# Minibinder design against an archaeal 3-isopropylmalate dehydratase small subunit

This site asks a binder to cover exposed hydrophobic side chains while accommodating the charged ones beside them, most of which are arginines. The largely helical surface belongs to the small subunit of 3-isopropylmalate dehydratase from a Euryarchaeota archaeon.

Target sequence: MQTRFQGRVWTFGDDISTDHIIAGKYLGTTDPKIFAEHAFEAVDPTWAKKVQPGDLIVAGANFGCGSSREQAPIALRTLGIAAILANSFARIFFRNAINLGFPVIECAGLRDRVKPGDGIELDLASGEVRLPSGEIMRFTALPPNVLEILEAGGLVPKLRKELAQKSSPALT

Starting binder, 73 residues in three helices: GRTEEEREEEEEEEEEADDELFERYQLRMKAIVIDVEQGGGIKTVKEYMKEYKHESAIIHFGLRELLAMLEAQ

Modelled complex:
């Protein structure tokens, strides 16, 4: 189970809405590949083609604001974004991401300390971000139940693991 | 304007409502996973996918993942 991430950074500003992330005209399908192919199309129609699996997003305040468009975190996760770090998140976006097993990290000040294309390291277990300079920024550790969902890769794999463990209780 | 006490109460109520929504989603997914594992497997997952197709993209996506896991067995 992966708790350490390393990737190049894509930067965004404040108040990035779910409309920016995925346009309403794509919400009629259930195919996550369609969401991914059109991620951030309204901002930069070529962006989704430039993303490589393992890339990271670093943004300002209130990432995922606007409507409770559940397809927004699906689009970014399916495209291969490994995690999103931001000064803050809209609460509904944050929860939808956690339920998908998609790491979302509040790390105030990080946006001002990175440039597009920078490589950073994220360690969910230690609560640390390593900047390109080697300097460490800390973020508040996630609650244990949230970390368990992320470490399992989402709510469904976590629940399946729990059910398997209950049918095979540990020996004393 | 409102008093500090009124603002604090409003924030606590919003946090409690948000926590209830988060817990409700998890309980719903747990009930679905139990039903699938104890019942019809793939058939049951596909029935839930039809039910949730337009109700919740996140639940539907979780069902797609569960289906893929079952098909890989």
């Amino acid at each position: 189970m992966q708790t350490r991430f390393q990737g190049r950074v894509w930067t965004f500003g404040d108040d990035i809405s779910t409309d920016h992330i995925i346009a309403g005209k794509y919400l009629g399908t259930t195919d996550p590949k369609i969401f991914a192919e059109h991620a951030f199309e309204a901002v930069d129609p070529t962006w989704a083609k430039k993303v490589q699996p393992g890339d990271l997003i670093v943004a300002g305040a209130n990432f995922g604001c606007g409507s409770s468009r559940e397809q927004a975190p699906i689009a970014l996760r399916t495209l291969g974004i490994a995690a999103i770090l931001a000064n803050s998140f809209a609460r509904i976006f944050f929860r939808n991401a956690i339920n998908l097993g998609f790491p979302v990290i509040e790390c105030a000040g990080l946006r001002d300390r990175v440039k597009p294309g920078d490589g950073i390291e994220l360690d969910l277990a230690s609560g640390e971000v390593r900047l390109p300079s080697g300097e460490i920024m800390r973020f508040t550790a996630l609650p244990p139940n949230v970390l368990e969902i992320l470490e399992a890769g989402g709510l469904v794999p976590k629940l399946r693991k729990e059910l398997a463990q209950k049918s095979s209780p540990a020996l004393t | 304007g409102r008093t500090e006490e009124e603002r604090e109460e409003e924030e606590e109520e919003e946090e409690e409502a948000d926590d209830e929504l988060f817990e409700r989603y998890q309980l719903r997914m747990k009930a679905i996973v139990i039903d699938v594992e104890q019942g019809g497997g793939i058939k049951t997952v596909k029935e839930y996918m039809k039910e949730y197709k337009h109700e919740s993209a996140i639940i539907h996506f979780g069902l797609r993942e569960l289906l893929a896991m079952l098909e890989a067995q």

All structures and effects on binding described here are computational estimates, and none has been tested experimentally. Each step mutates the parent, meaning the best binder so far.

## 1. Ala57 to Ile, Met69 to Phe

The variant with Ala57 to Ile and Met69 to Phe is predicted to lose much of its affinity, so the parent stays. Binder Ala57, at the start of helix 3, fits against target Glu70 and Gln71 and hydrogen-bonds to Glu70 through its backbone. Binder Met69 lies against target Val156, Pro157 and Arg160. The variant cannot be placed reliably, so crowding by the bulkier side chains is only a possible explanation.

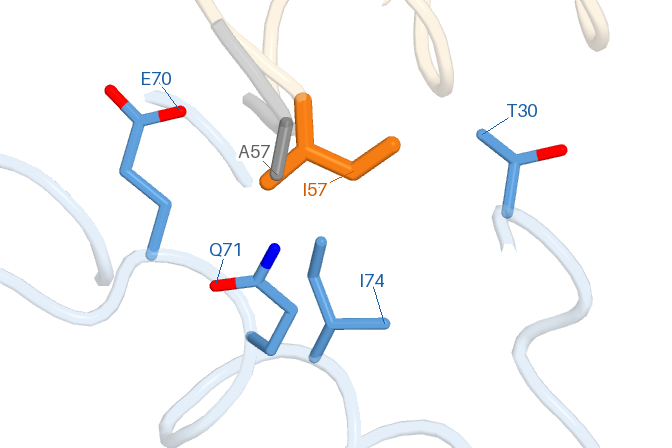
Binder Ala57 to Ile, with the old side chain gray, the new one orange, and target Thr30, Glu70, Gln71 and Ile74 blue. Dashes in these pictures mark polar contacts in a single prediction; the description keeps to bonds found in a majority of the models.

## 2. Asp18 to Gln, Glu37 to Asp

Introducing Asp18 to Gln and Glu37 to Asp decreases predicted affinity, and neither is kept. Binder Asp18 forms salt bridges with target Arg91 and Arg95, whereas neutral glutamine merely rests against Arg91 and Ile92. The shortened acid at binder position 37 still pairs with target Arg160, making the lost charge at 18 the likelier cause.

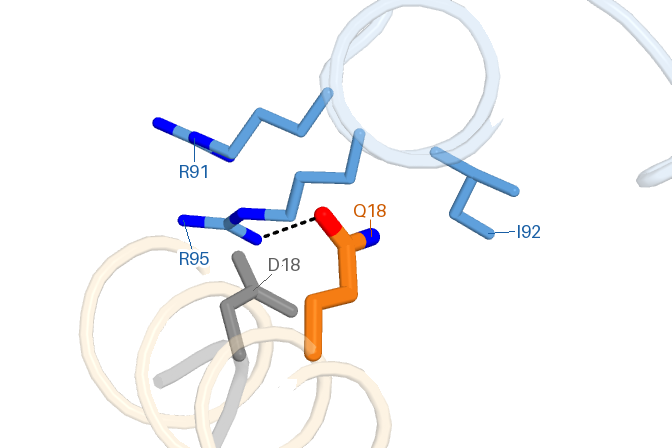
Binder Asp18 to Gln, with target Arg91, Ile92 and Arg95.

## 3. Gln26 to Met, Leu66 to Asn

Introduce Gln26 to Met and Leu66 to Asn, and what you get is a steep decline in modeled binding. In the parent, which stays, Gln26 contacts target Leu155, and Leu66 covers target Val156 and Arg160. A small polar asparagine plausibly makes a poor cover for valine, but the variant has no dependable bound model to check this against.

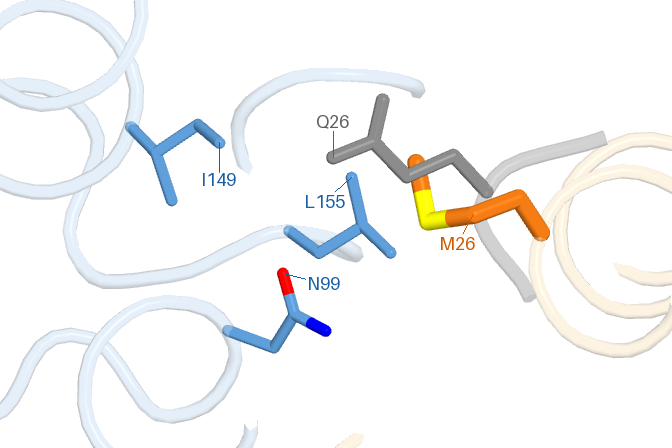
Binder Gln26 to Met, with target Asn99, Ile149 and Leu155.

## 4. Asp19 to Glu, Gly62 to Leu

Predicted affinity following Asp19 to Glu and Gly62 to Leu turns out higher, and both mutations enter the parent. Binder Leu62 packs against target Val156, which glycine hardly reaches, while binder position 19 remains peripheral. The added hydrophobic contact probably explains the gain, though the mutations are not tested separately.

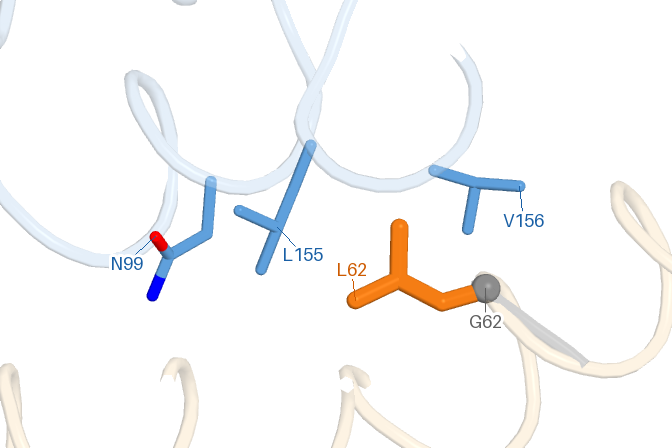
Binder Gly62 to Leu, with target Asn99, Leu155 and Val156.

## 5. Ile58 to Asn, Phe61 to Asn

The variant with Ile58 to Asn and Phe61 to Asn is expected to bind far more weakly and is dropped. Together, binder Ile58 and Phe61 cover a hydrophobic patch of target Pro32, Ile74 and Leu100. The asparagines keep only Ile74 of these. A new hydrogen bond from binder Asn58 to target Asn96 apparently cannot repay the lost burial.

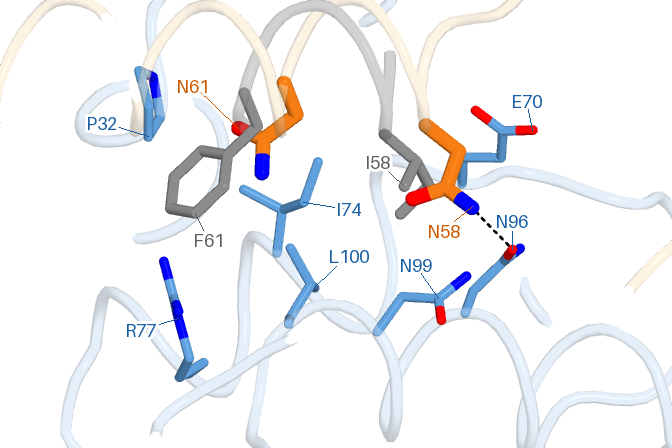
Binder Ile58 to Asn and Phe61 to Asn, with target Pro32, Glu70, Ile74, Asn96 and Leu100.

## 6. Val33 to Ile, Leu66 to Asp

Introducing Val33 to Ile and Leu66 to Asp lowers computed affinity, so the parent stands. Binder Ile33 trades target Leu159 for Val156. Binder Asp66 gains a salt bridge to target Arg160, but binder Leu62 and Met69 both lose contact with target Val156. Placing a charge against this nonpolar spot may cost more than the salt bridge returns.

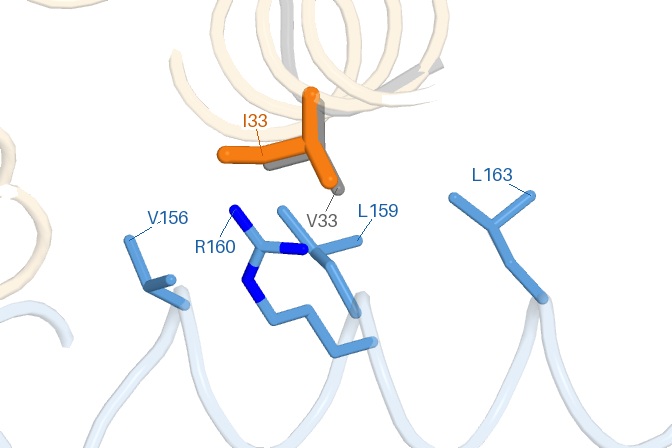
Binder Val33 to Ile, with target Val156, Leu159, Arg160 and Leu163.

## 7. Tyr25 to Lys, His60 to Tyr

Introduce Tyr25 to Lys and His60 to Tyr, and you get essentially no shift in predicted binding. Neither is adopted. Binder Lys25 replaces tyrosine's hydrogen bond and packing against target Glu70 with a salt bridge, and either ring at binder position 60 touches target Thr30. Both look like even exchanges.

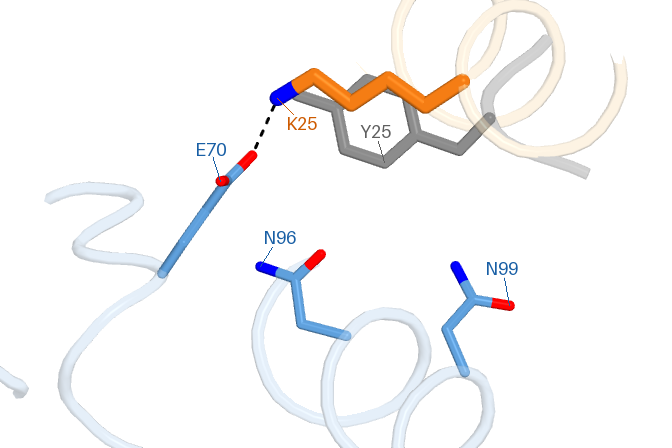
Binder Tyr25 to Lys, with target Glu70, Asn96 and Asn99.

## 8. Ile58 to Tyr, Phe61 to Thr

Modeled affinity following Ile58 to Tyr and Phe61 to Thr turns out far lower, and the parent stays. Binder Tyr58 hydrogen-bonds to target Asn99 but leaves Ile74 and Asn96, while binder Thr61 only grazes the surface. As in step 5, a new hydrogen bond seems a poor substitute for covering the hydrophobic patch.

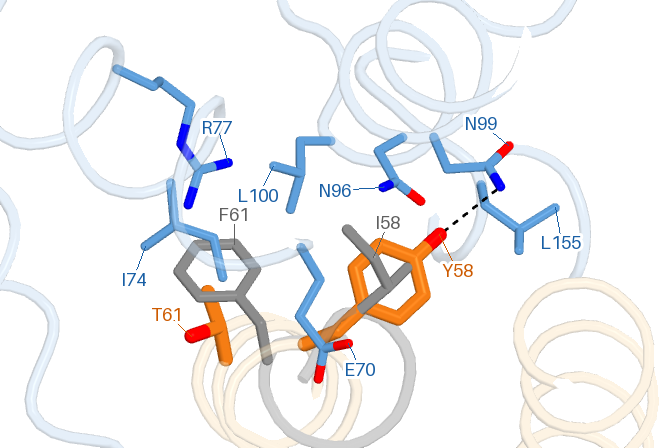
Binder Ile58 to Tyr and Phe61 to Thr, with target Glu70, Ile74, Asn96, Asn99 and Leu100.

## 9. Leu66 to Ile, Leu70 to Ala

The variant with Leu66 to Ile and Leu70 to Ala is predicted to lose a great deal of affinity and is set aside. Binder Ile66 keeps target Val156 but loses Arg160, and binder Ala70 gives up a faint contact with that arginine. Binder Val33 also disengages from target Arg160 and Leu163. Isoleucine branches closer to the backbone than leucine, so shape may matter here alongside hydrophobicity.

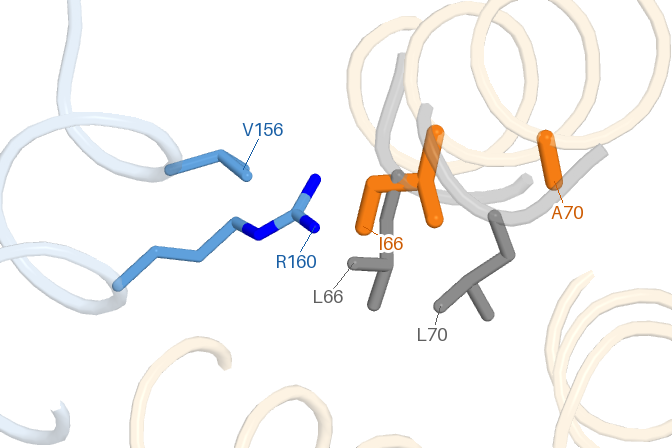
Binder Leu66 to Ile and Leu70 to Ala, with target Val156 and Arg160.

## 10. Leu62 to Phe, Leu66 to Val

Introducing Leu62 to Phe and Leu66 to Val sharply decreases expected affinity, and neither is kept. Binder Phe62 adds contacts with target Leu100 and Pro157, but binder Val66 loses target Arg160 and scarcely reaches Val156. Binder Tyr25 and Gln26 also lose their hydrogen bonds to the target. The short valine, a disruptive phenyl ring, or both could be responsible.

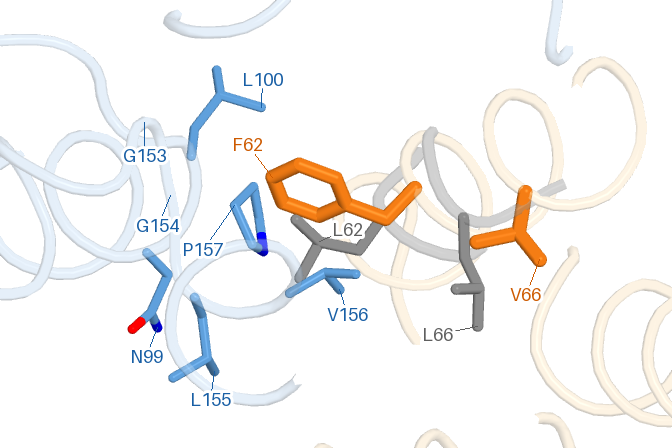
Binder Leu62 to Phe and Leu66 to Val, with target Asn99, Leu100, Leu155, Val156 and Pro157.

## 11. Arg64 to Met, Leu66 to Tyr

Introduce Arg64 to Met and Leu66 to Tyr, and the result is an improvement in predicted binding and a new parent. Their partners are unchanged: target Pro32 for binder Met64, and target Val156 and Arg160 for binder Tyr66. An aromatic ring can lie favorably against arginine, and uncharged methionine suits proline. Either may contribute, but the contacts alone do not explain the gain.

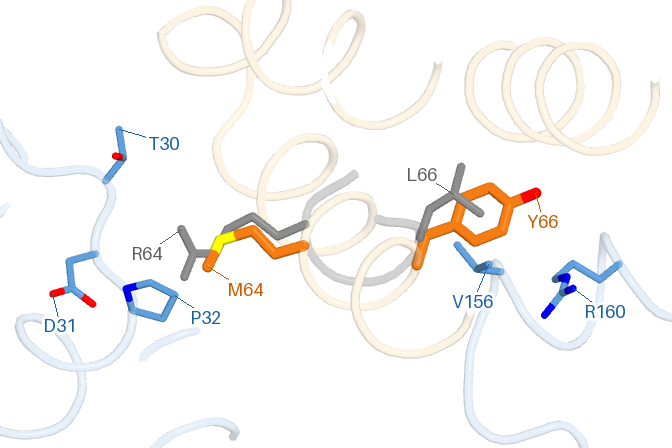
Binder Leu66 to Tyr and Arg64 to Met, with target Thr30, Asp31, Pro32, Val156 and Arg160.

## 12. Val33 to Trp, Met64 to Ile

Computed affinity following Val33 to Trp and Met64 to Ile turns out lower, so the parent holds. Binder Ile64 still meets target Pro32, and binder Trp33 adds target Val156 and Leu163. However, binder Ile34 loses target Leu163, and binder Glu37 loses its salt bridge to target Arg160. The large indole seems to gain contacts at its neighbors' expense.

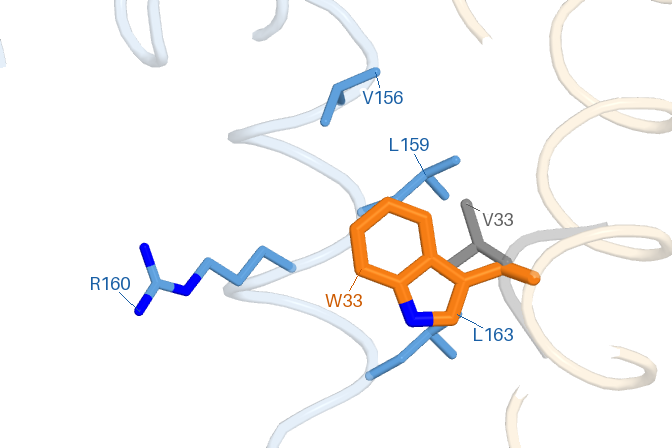
Binder Val33 to Trp, with target Val156, Leu159, Arg160 and Leu163.

## 13. Gln26 to Ser, Met69 to Asp

The variant with Gln26 to Ser and Met69 to Asp is expected to keep roughly the parent's affinity and is not carried forward. Binder Ser26 loses the hydrogen bond to target Asn99 and only brushes Leu155. Binder Asp69 leaves target Pro157 and barely reaches Arg160. The lost contacts appear dispensable in this parent.

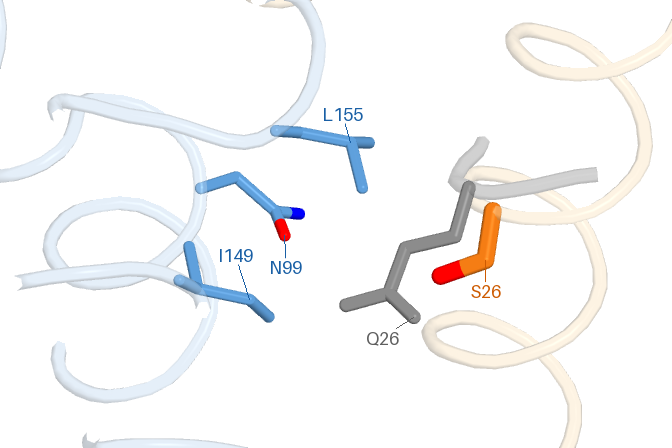
Binder Gln26 to Ser, with target Asn99, Ile149 and Leu155.

## 14. Glu23 to Asp, Ile34 to Glu

Introducing Glu23 to Asp and Ile34 to Glu increases predicted affinity, and both join the parent. Binder position 23 makes no lasting target contact in either form, and binder Glu34 rests on target Leu163 as isoleucine does. These contacts leave the gain unexplained, although extra negative charge near target Lys166 might help.

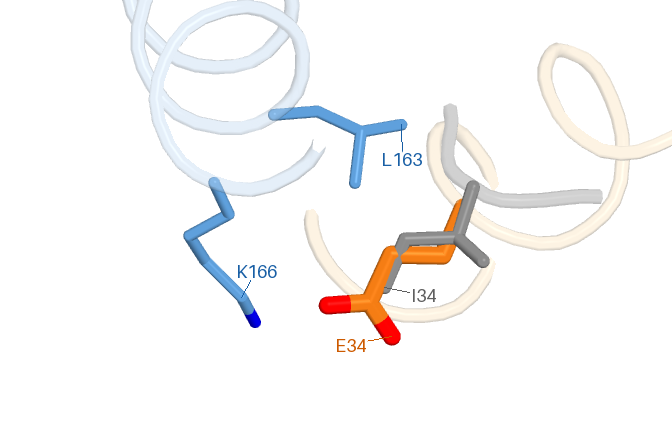
Binder Ile34 to Glu, with target Leu163 and Lys166.

## 15. Glu37 to Arg, Glu65 to Arg

Introduce Glu37 to Arg and Glu65 to Arg, and you get a large decline in modeled binding, leaving the parent in place. Binder Glu37 and Glu65 form salt bridges with target Arg160 and Arg77, respectively. Reversing both charges probably turns attraction into repulsion, though no trustworthy bound arrangement emerges.

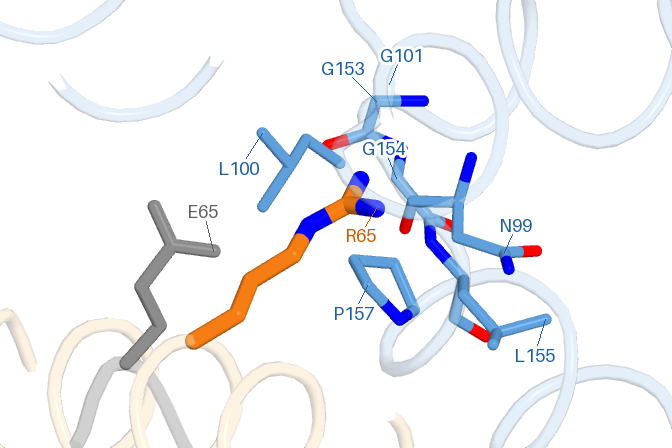
Binder Glu65 to Arg, laid onto the parent's pose, with target Asn99, Leu100, Leu155 and Pro157.

## What the predictions favor

The best design comes from step 14. It combines the mutations of steps 4, 11 and 14 and is predicted to bind far better than the start, through a confidently modeled interface.

Final sequence: GRTEEEREEEEEEEEEADEELFDRYQLRMKAIVEDVEQGGGIKTVKEYMKEYKHESAIIHFLLMEYLAMLEAQ

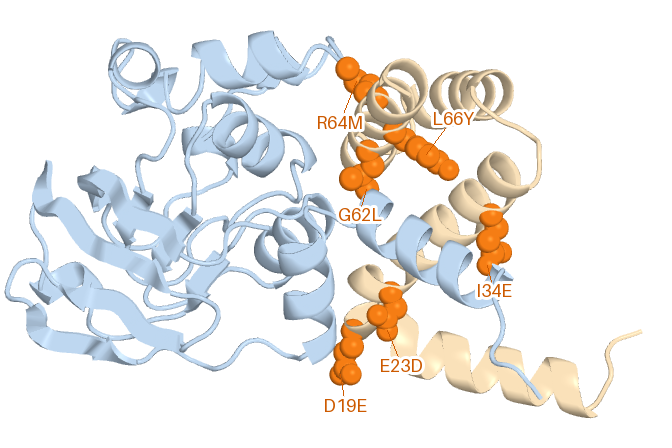
The final complex, with the target pale blue, the binder pale orange, and side chains that differ from the start as orange spheres.

Because the mutations come in pairs, preferences at single positions are inferences. The predictions favor a hydrophobic face on binder helix 3, with Ile58 and Phe61 covering target Pro32, Ile74 and Leu100. They also favor leucine over glycine at binder position 62, which in the final model meets target Leu100 and Leu155. Binder position 66 appears to need a large, uncharged side chain spanning target Val156 and Arg160, and tyrosine, alongside binder Met64, fares best.

Around this core, the predictions favor binder acids: Glu37 and Glu65 opposite target Arg160 and Arg77, and possibly Asp18 and Glu34. Target Glu70 takes hydrogen bonds from binder Tyr25, Ser56 and the backbone of Ala57 and Ile58. Binder positions 25, 26, 60 and 69 tolerate some change.

The models argue against polar replacements at binder positions 58 and 61, short polar or beta-branched residues at 66, positive charge facing the target's arginines and, more tentatively, added bulk at 33 and 57.